The site on this bacterial homocysteine S-methyltransferase posed a problem of mixed chemistry. Aliphatic helical surfaces lay beside glycine-containing loops and charged side chains, so a binder had to cover nonpolar groups while accommodating their polar neighbors. The starting design was a 75-residue helical minibinder. All structures and effects on binding were computed, and none was tested by experiment.

Target sequence: MIQSAETVKVSLNTIKETLLSKSSNNVSKGKIIVATVKGDIHDIGKNIVKIMLENYGYEVIDLGKDVPIEEVVEVAKKRNIKLVGLSALMTTTVQSMKDTIQALRDNEINAKVFVGGAVLTEEYAEEMGADYYSKDAKSAVEIAKLNF

Starting binder sequence: MPSLYEEMEDAARRAVRAARNGDVEELKEIVNAAFDEVGERVDFGSEDTEEYARVERLMEAMQSLYRRFLERLSQ

The predicted pose of the binder on its target:
Amino acid sequence: MIQSAETVKVSLNTIKETLLSKSSNNVSKGKIIVATVKGDIHDIGKNIVKIMLENYGYEVIDLGKDVPIEEVVEVAKKRNIKLVGLSALMTTTVQSMKDTIQALRDNEINAKVFVGGAVLTEEYAEEMGADYYSKDAKSAVEIAKLNF
Amino acid sequence: MPSLYEEMEDAARRAVRAARNGDVEELKEIVNAAFDEVGERVDFGSEDTEEYARVERLMEAMQSLYRRFLERLSQ
């Protein structure tokens, strides 16, 4: 009974053809940056959020993990991004999250920012200047719906 | 109680059957329901666990299956 190796993987080896089934007319509902902040390497929750957002029709620009603050700003400006998601899982990297939000504001990037991380509370997210706190991956999708 | 991965594995099996049967609406429903369940149980900033890594991989596979199937039908 060898279910996992064949049932799932064999039928799904066409990854390259994910190019878009924009067979429907309304292509991208909007562009969203997701990133794990500088100094932090946790990214599975972020990747799950990315897949969910993509399933609902959003274009996700995933910067990865340990993302330099300057890169978030540069990509947000270059791609005219309206929504940025930041993840931090350690108390020592929450400062990087705050600094990233401040840098977006200092550079007049008009993106809304949502944040997630086990060490955060909604109150602290507001204090650091985030626009939304994402308790779970489903709430990230609801946040996207509010902004597009 | 089945783990999140076990629930996703069951959904993936059902998705493969729907695709083989050419039932695009059932495939869409399976994918959407499975992803919603994950979204209620996994945080944006969740710890990296082996279970969540396996769940992520199944989600990628189901996403790819669904997109591939849609592309075939629209051609």

In the starting model, binder helices 2 and 3 lay against target I48 and I51. The loop between them set F44 against target K46, V49 and the strands bearing S87 and V115. Each step made changes to the template, the best binder up to that point.

In step 1, the E47R+L65F+L70W variant was predicted to perform worse against the target than the template. Binder R47 still rested on target L89, F65 extended the leucine's contact with target L12 to I15, and position 70 remained without a steady partner. These contacts did not explain the decline, and the template was kept.

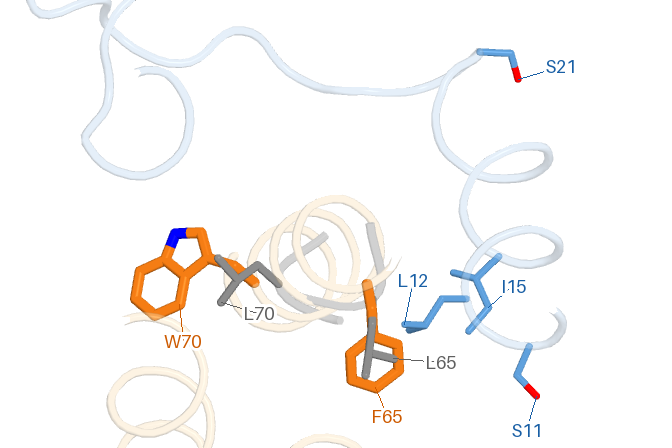
L65F and L70W are shown with target S11, L12, I15 and S21, with old side chains gray, new ones orange and target residues blue. In every panel, a dashed line is a polar contact in that particular model; a bond that most other predictions lack is treated as absent in the text.

In step 2, the binder carrying E40Q+G45Y+A53V+E60I was predicted to bind far worse than the template. Neutral Q40 lost the salt bridge to target K138, while V53 gained contact with target I44 and I60 stayed on target I51. Y45 pressed against target G116 and G117, the pose shifted, and binder F44 lost its backbone hydrogen bond to target K46 and its packing on G85 and L86. A large ring in place of glycine may have unseated the loop.

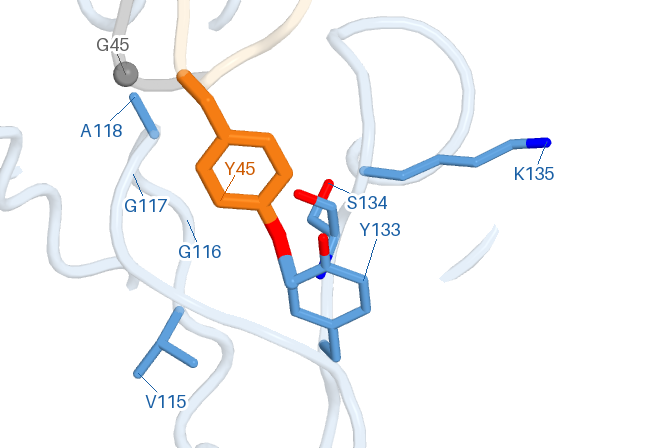
G45Y is shown with target V115 to A118 and Y133 to K135.

In step 3, modeled binding with A12L+F35W+G39S+R68N worsened sharply. S39 lost the backbone hydrogen bonding that glycine had made with target A137 and K138. W35 added contact with target M52, but binder N32 and D36 lost their hydrogen bonds to target N55 and Y56. N68 left target T14, and L12 had no steady partner. Extra bulk at 35 or 39 may have kept helix 2 from lying close.

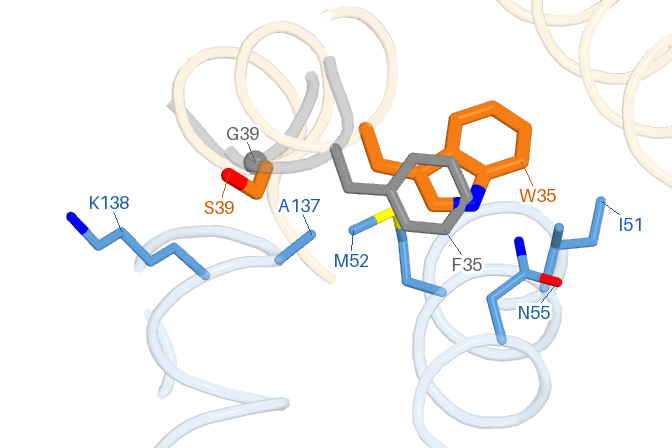
G39S and F35W are shown with target I51, M52, N55, A137 and K138.

In step 4, the predicted grip of the R13T+V38T+G45L+R67K variant loosened greatly, and no reliable complex emerged. In the template, V38 had covered target I48 and G45 had skirted target G116 and G117, whereas R13 and R67 made little or no contact. A hydroxyl against isoleucine and a crowded loop were both plausible causes.

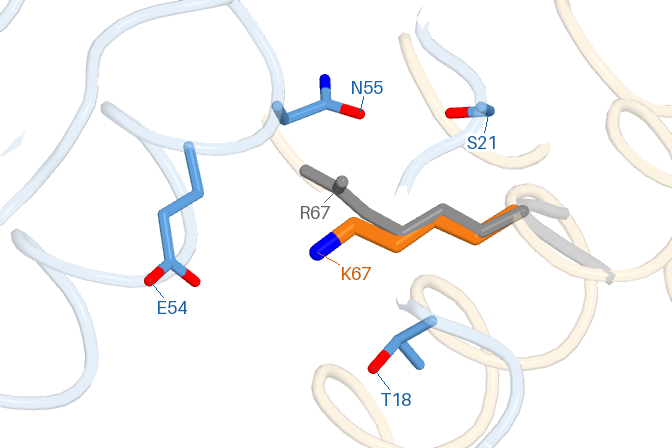
R67K is shown with target T18, S21, E54 and N55, with the variant laid onto the template's pose.

In step 5, the E9I+E40D+D48S+R67H variant was predicted to perform far worse than the template. Binder D48 had packed against target H42 and I44 and hydrogen-bonded to the backbone of target D43 and I44. The shorter serine only grazed that region, and the pose moved. D40 kept the salt bridge to target K138 but approached the like charge of target D136, while I9 and H67 made no steady contact. The lost backbone bonds were a likely cost.

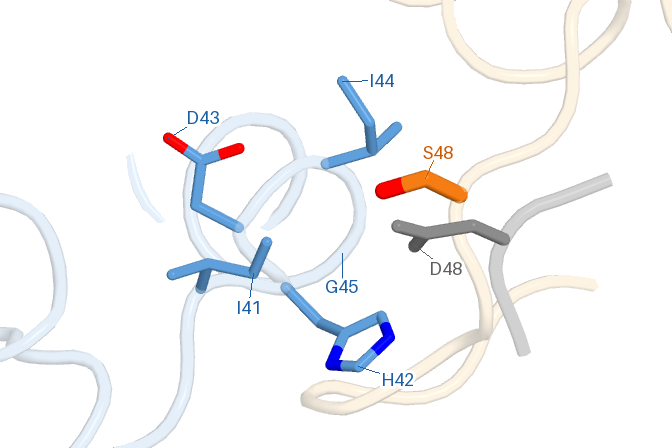
D48S is shown with target I41, H42, D43, I44 and G45.

In step 6, the binder carrying E40R+R67K+E71A+S74A was expected to bind much like the template, which was retained. R40 gave up the salt bridge to target K138, K67 and A71 had no steady partners, and A74 met target K16 in a shifted pose. The salt bridge therefore appeared dispensable, at least in this combination.

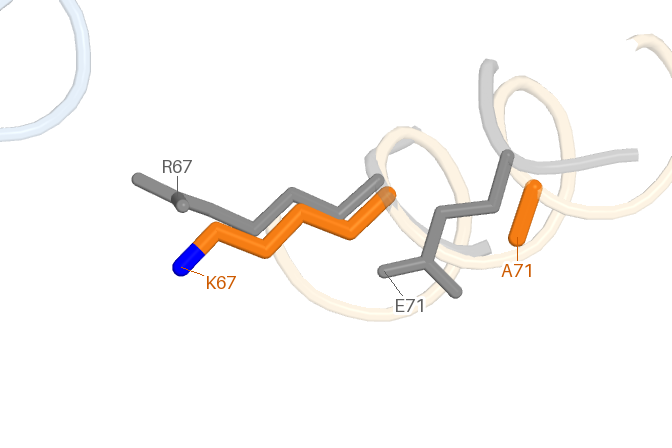
R67K and E71A are shown with the old binder laid onto the new pose and no target residue close enough to draw.

In step 7, computed binding with G39V+D48R+S64D+S74A worsened greatly, and the binder could not be placed reliably. Valine added a branched side chain where G39 had met the target backbone, and arginine replaced the short acceptor that had bonded to the backbone of target D43 and I44. Either could have disrupted docking. Binder S64 had only brushed the target, and S74 had made no steady contact.

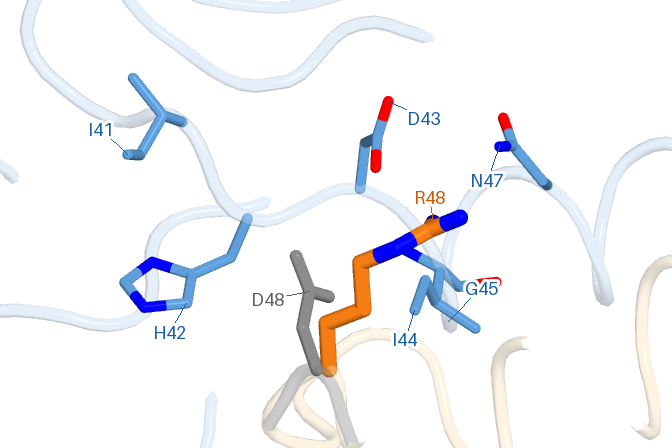
D48R is shown with target I41 to G45 and N47, with the variant laid onto the template's pose.

In step 8, the modeled grip of the E9T+F35S+Y52I+R68N variant loosened markedly, again with no dependable pose. Serine removed the ring that had covered target I51 and N55, a plausible source of the loss. Binder R68 had also rested on target T14, whereas Y52 had been marginal and E9 had lacked a steady partner.

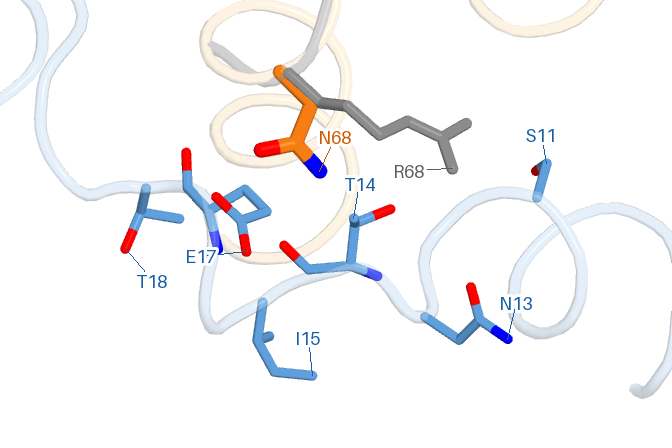
R68N is shown with target S11, N13, T14, I15, E17 and T18, with the variant laid onto the template's pose.

In step 9, the F35Q+A53Y+S64Y+R68Y variant was predicted to perform far worse than the template. Q35 kept contact with target N55 but left I51, and binder D36 lost its hydrogen bond to target Y56. The tyrosines all found partners: Y53 on target I44, Y64 on target K16, and Y68 on target I15 and L19. These additions apparently could not make up for the disturbance along helix 2.

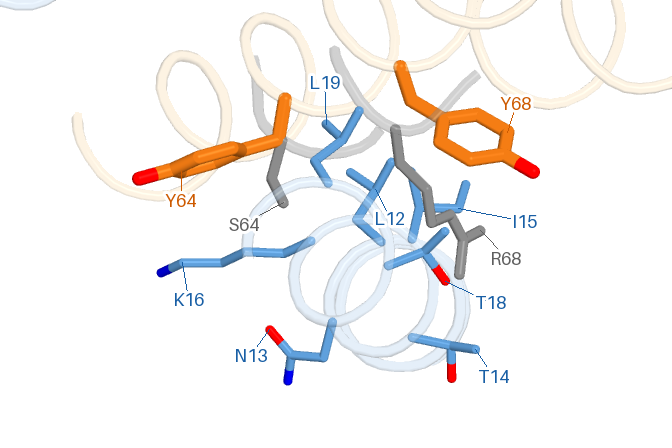
S64Y and R68Y are shown with target L12 to K16, T18 and L19.

In step 10, the binder carrying D36R+A53D+L65E was predicted to bind far worse than the template, and its placement was unresolved. The changes replaced the hydrogen-bond partner of target Y56 and introduced carboxylates at positions that had faced target I44 and L12. Desolvating charges against aliphatic side chains was probably costly.

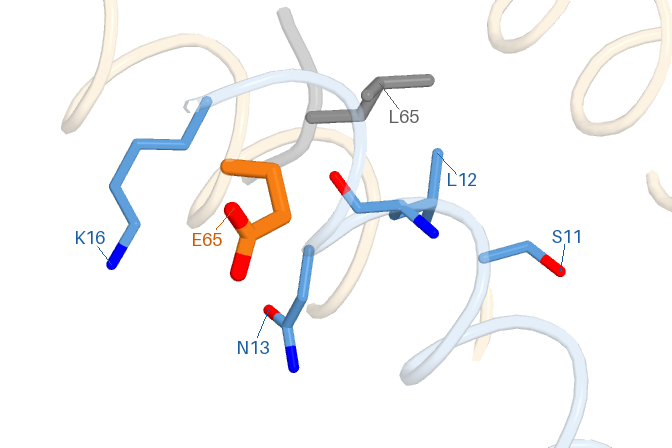
L65E is shown with target S11, L12, N13 and K16.

In step 11, predicted binding with E40H+F44Y+G45T worsened substantially. Y44 stayed near target K46, V49, S87 and G116 but lost the backbone hydrogen bond and the packing on target G85, L86, F114, V115 and S134. T45 met target G117, H40 touched target K138 without a salt bridge, and the pose shifted. The pocket may have had no room for the added hydroxyl, although the loss of G45 could also have displaced the ring.

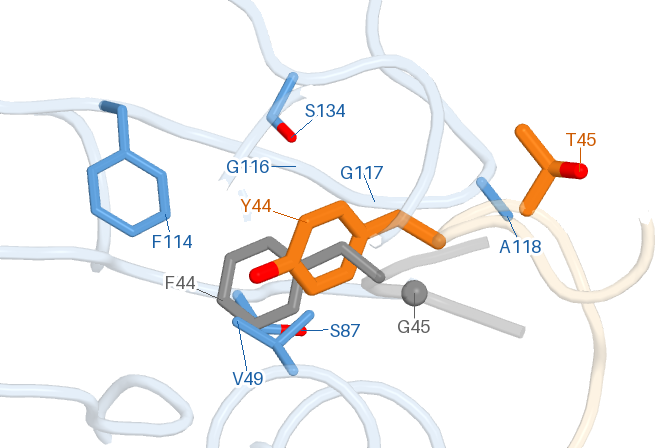
F44Y and G45T are shown with target V49, S87, F114, G116 to A118 and S134, with the old binder laid onto the new pose.

In step 12, the predicted grip of the D48N+A53I+Q63L variant tightened, and it became the template. Binder D48 had sat close to the like charge of target D43. N48 removed that repulsion, kept the backbone hydrogen bonds and added a bond to target D43 itself. I53 packed against target I44, which alanine had hardly reached, and L63 traded a hydrogen bond to target E54 for packing across I51, E54 and N55. Each was chemically reasonable, but their contributions were not separated.

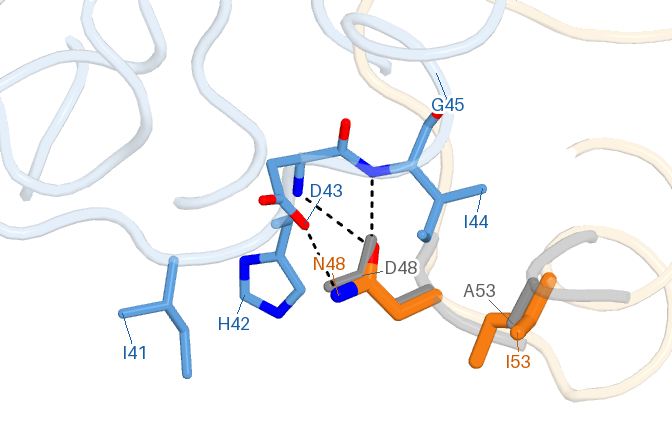
D48N and A53I are shown with target I41, H42, D43, I44 and G45.

In step 13, the E40M+S46K+E60A+L63G variant was predicted to perform far worse than the new template and gave no trustworthy pose. The changes removed side chains that had covered target I51 from positions 60 and 63, took away the acid paired with target K138, and put lysine at a marginal loop position. Lost packing and a helix weakened by glycine may both have contributed.

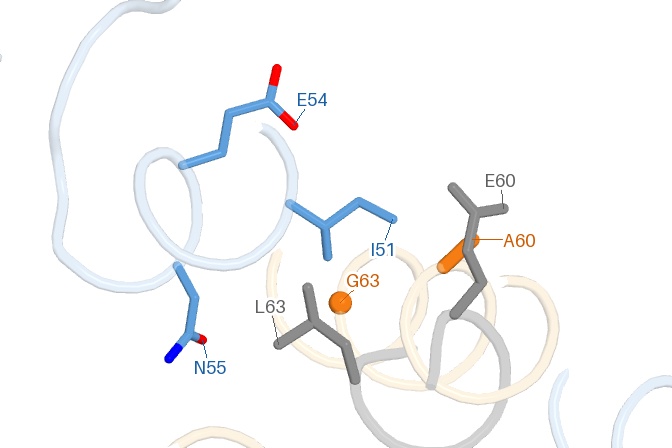
L63G and E60A are shown with target I51, E54 and N55.

In step 14, the binder carrying V31I+D43P+Y52L+Y66K was predicted to bind better than the template and replaced it. L52 packed on target I44, and K66 hydrogen-bonded to target N55, including its backbone, where the tyrosines had made only glancing contact. Binder E56 also gained target I44, although N48 left target H42 and R67 lost a bond to the backbone of target E54. Positions 31 and 43 remained peripheral. Proline may have stiffened the loop, and it removed an acid near target D136, but no single change could be credited.

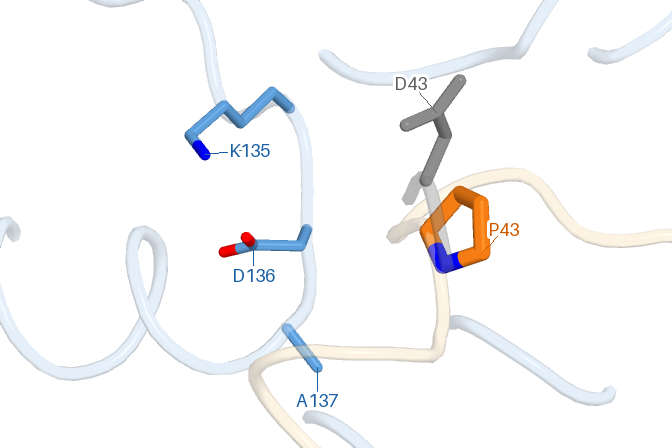
D43P is shown with target K135, D136 and A137.

In step 15, modeled binding with P43D+L52V+R67E+R68Q worsened, and the template stood. V52 still reached target I44, but Q68 lost the arginine's packing on target T18 and L19, and E67 had no steady partner. With aspartate restored at 43, binder N48 lost its hydrogen bonds to target D43 and F44 left target V115. This was consistent with proline supporting the loop, without isolating that effect.

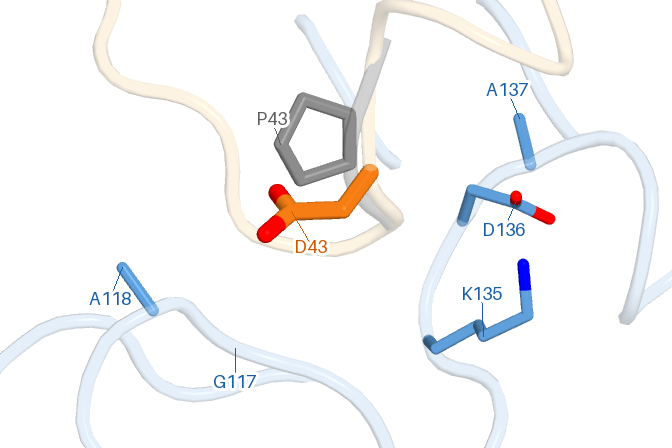
P43D is shown with target G117, A118, K135, D136 and A137.

In step 16, the computed grip of the E9R+R13E+S64A+E71A variant neither tightened nor loosened appreciably, and the template was kept. R9 lost a hydrogen bond to the backbone of target A5, A64 left target L19, and E13 and A71 gave up faint contacts. Some packing on target I44 and M52 also disappeared, suggesting that not every modeled contact was needed.

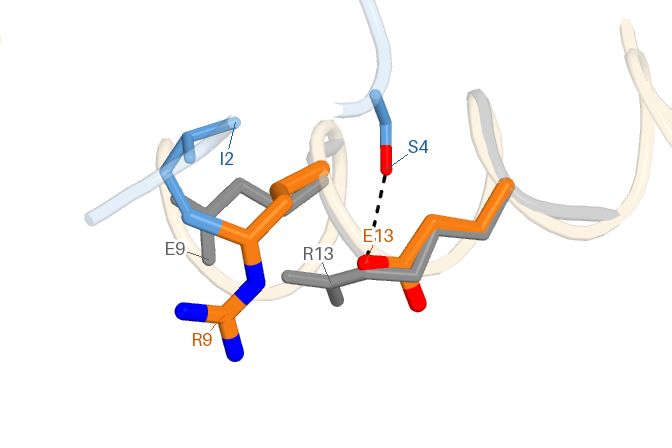
E9R and R13E are shown with target I2 and S4, with the old binder laid onto the new pose.

The best design came from step 14 and combined V31I+D43P+D48N+Y52L+A53I+Q63L+Y66K. It had a confidently modeled interface and was predicted to bind far better than the starting design.

Final binder sequence: MPSLYEEMEDAARRAVRAARNGDVEELKEIINAAFDEVGERVPFGSENTEELIRVERLMEAMLSLKRRFLERLSQ

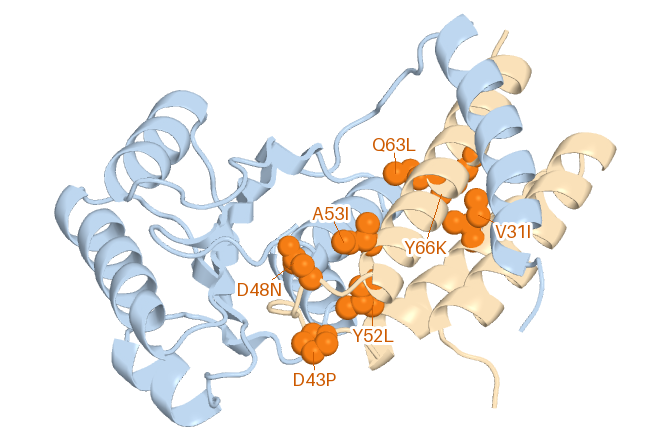
The final complex is shown with the target pale blue, the binder pale orange and the side chains that differ from the start as orange spheres.

Although the changes always came in groups, the predictions favored a consistent chemistry. The binder loop did best with F44 against the target strands, glycine at 45, proline at 43, and a neutral amide at 48 bonding to target D43 and I44. Helix 2 was best left with F35 on target I51, V38 on target I48, G39 against the target backbone, and N32 and D36 bonded to target N55 and Y56. On helix 3, the models favored aliphatic side chains at 52, 53, 59 and 63 along target I44, I48 and I51, with K66 bonding to target N55 and R68 resting on target T18 and L19. The salt bridge from binder E40 and the outlying contacts of positions 9 and 64 appeared optional. The predictions disfavored variants that replaced G39 or G45, altered the rings at 35 or 44, stripped the side chain from 63, or placed acids against the target's aliphatic surfaces.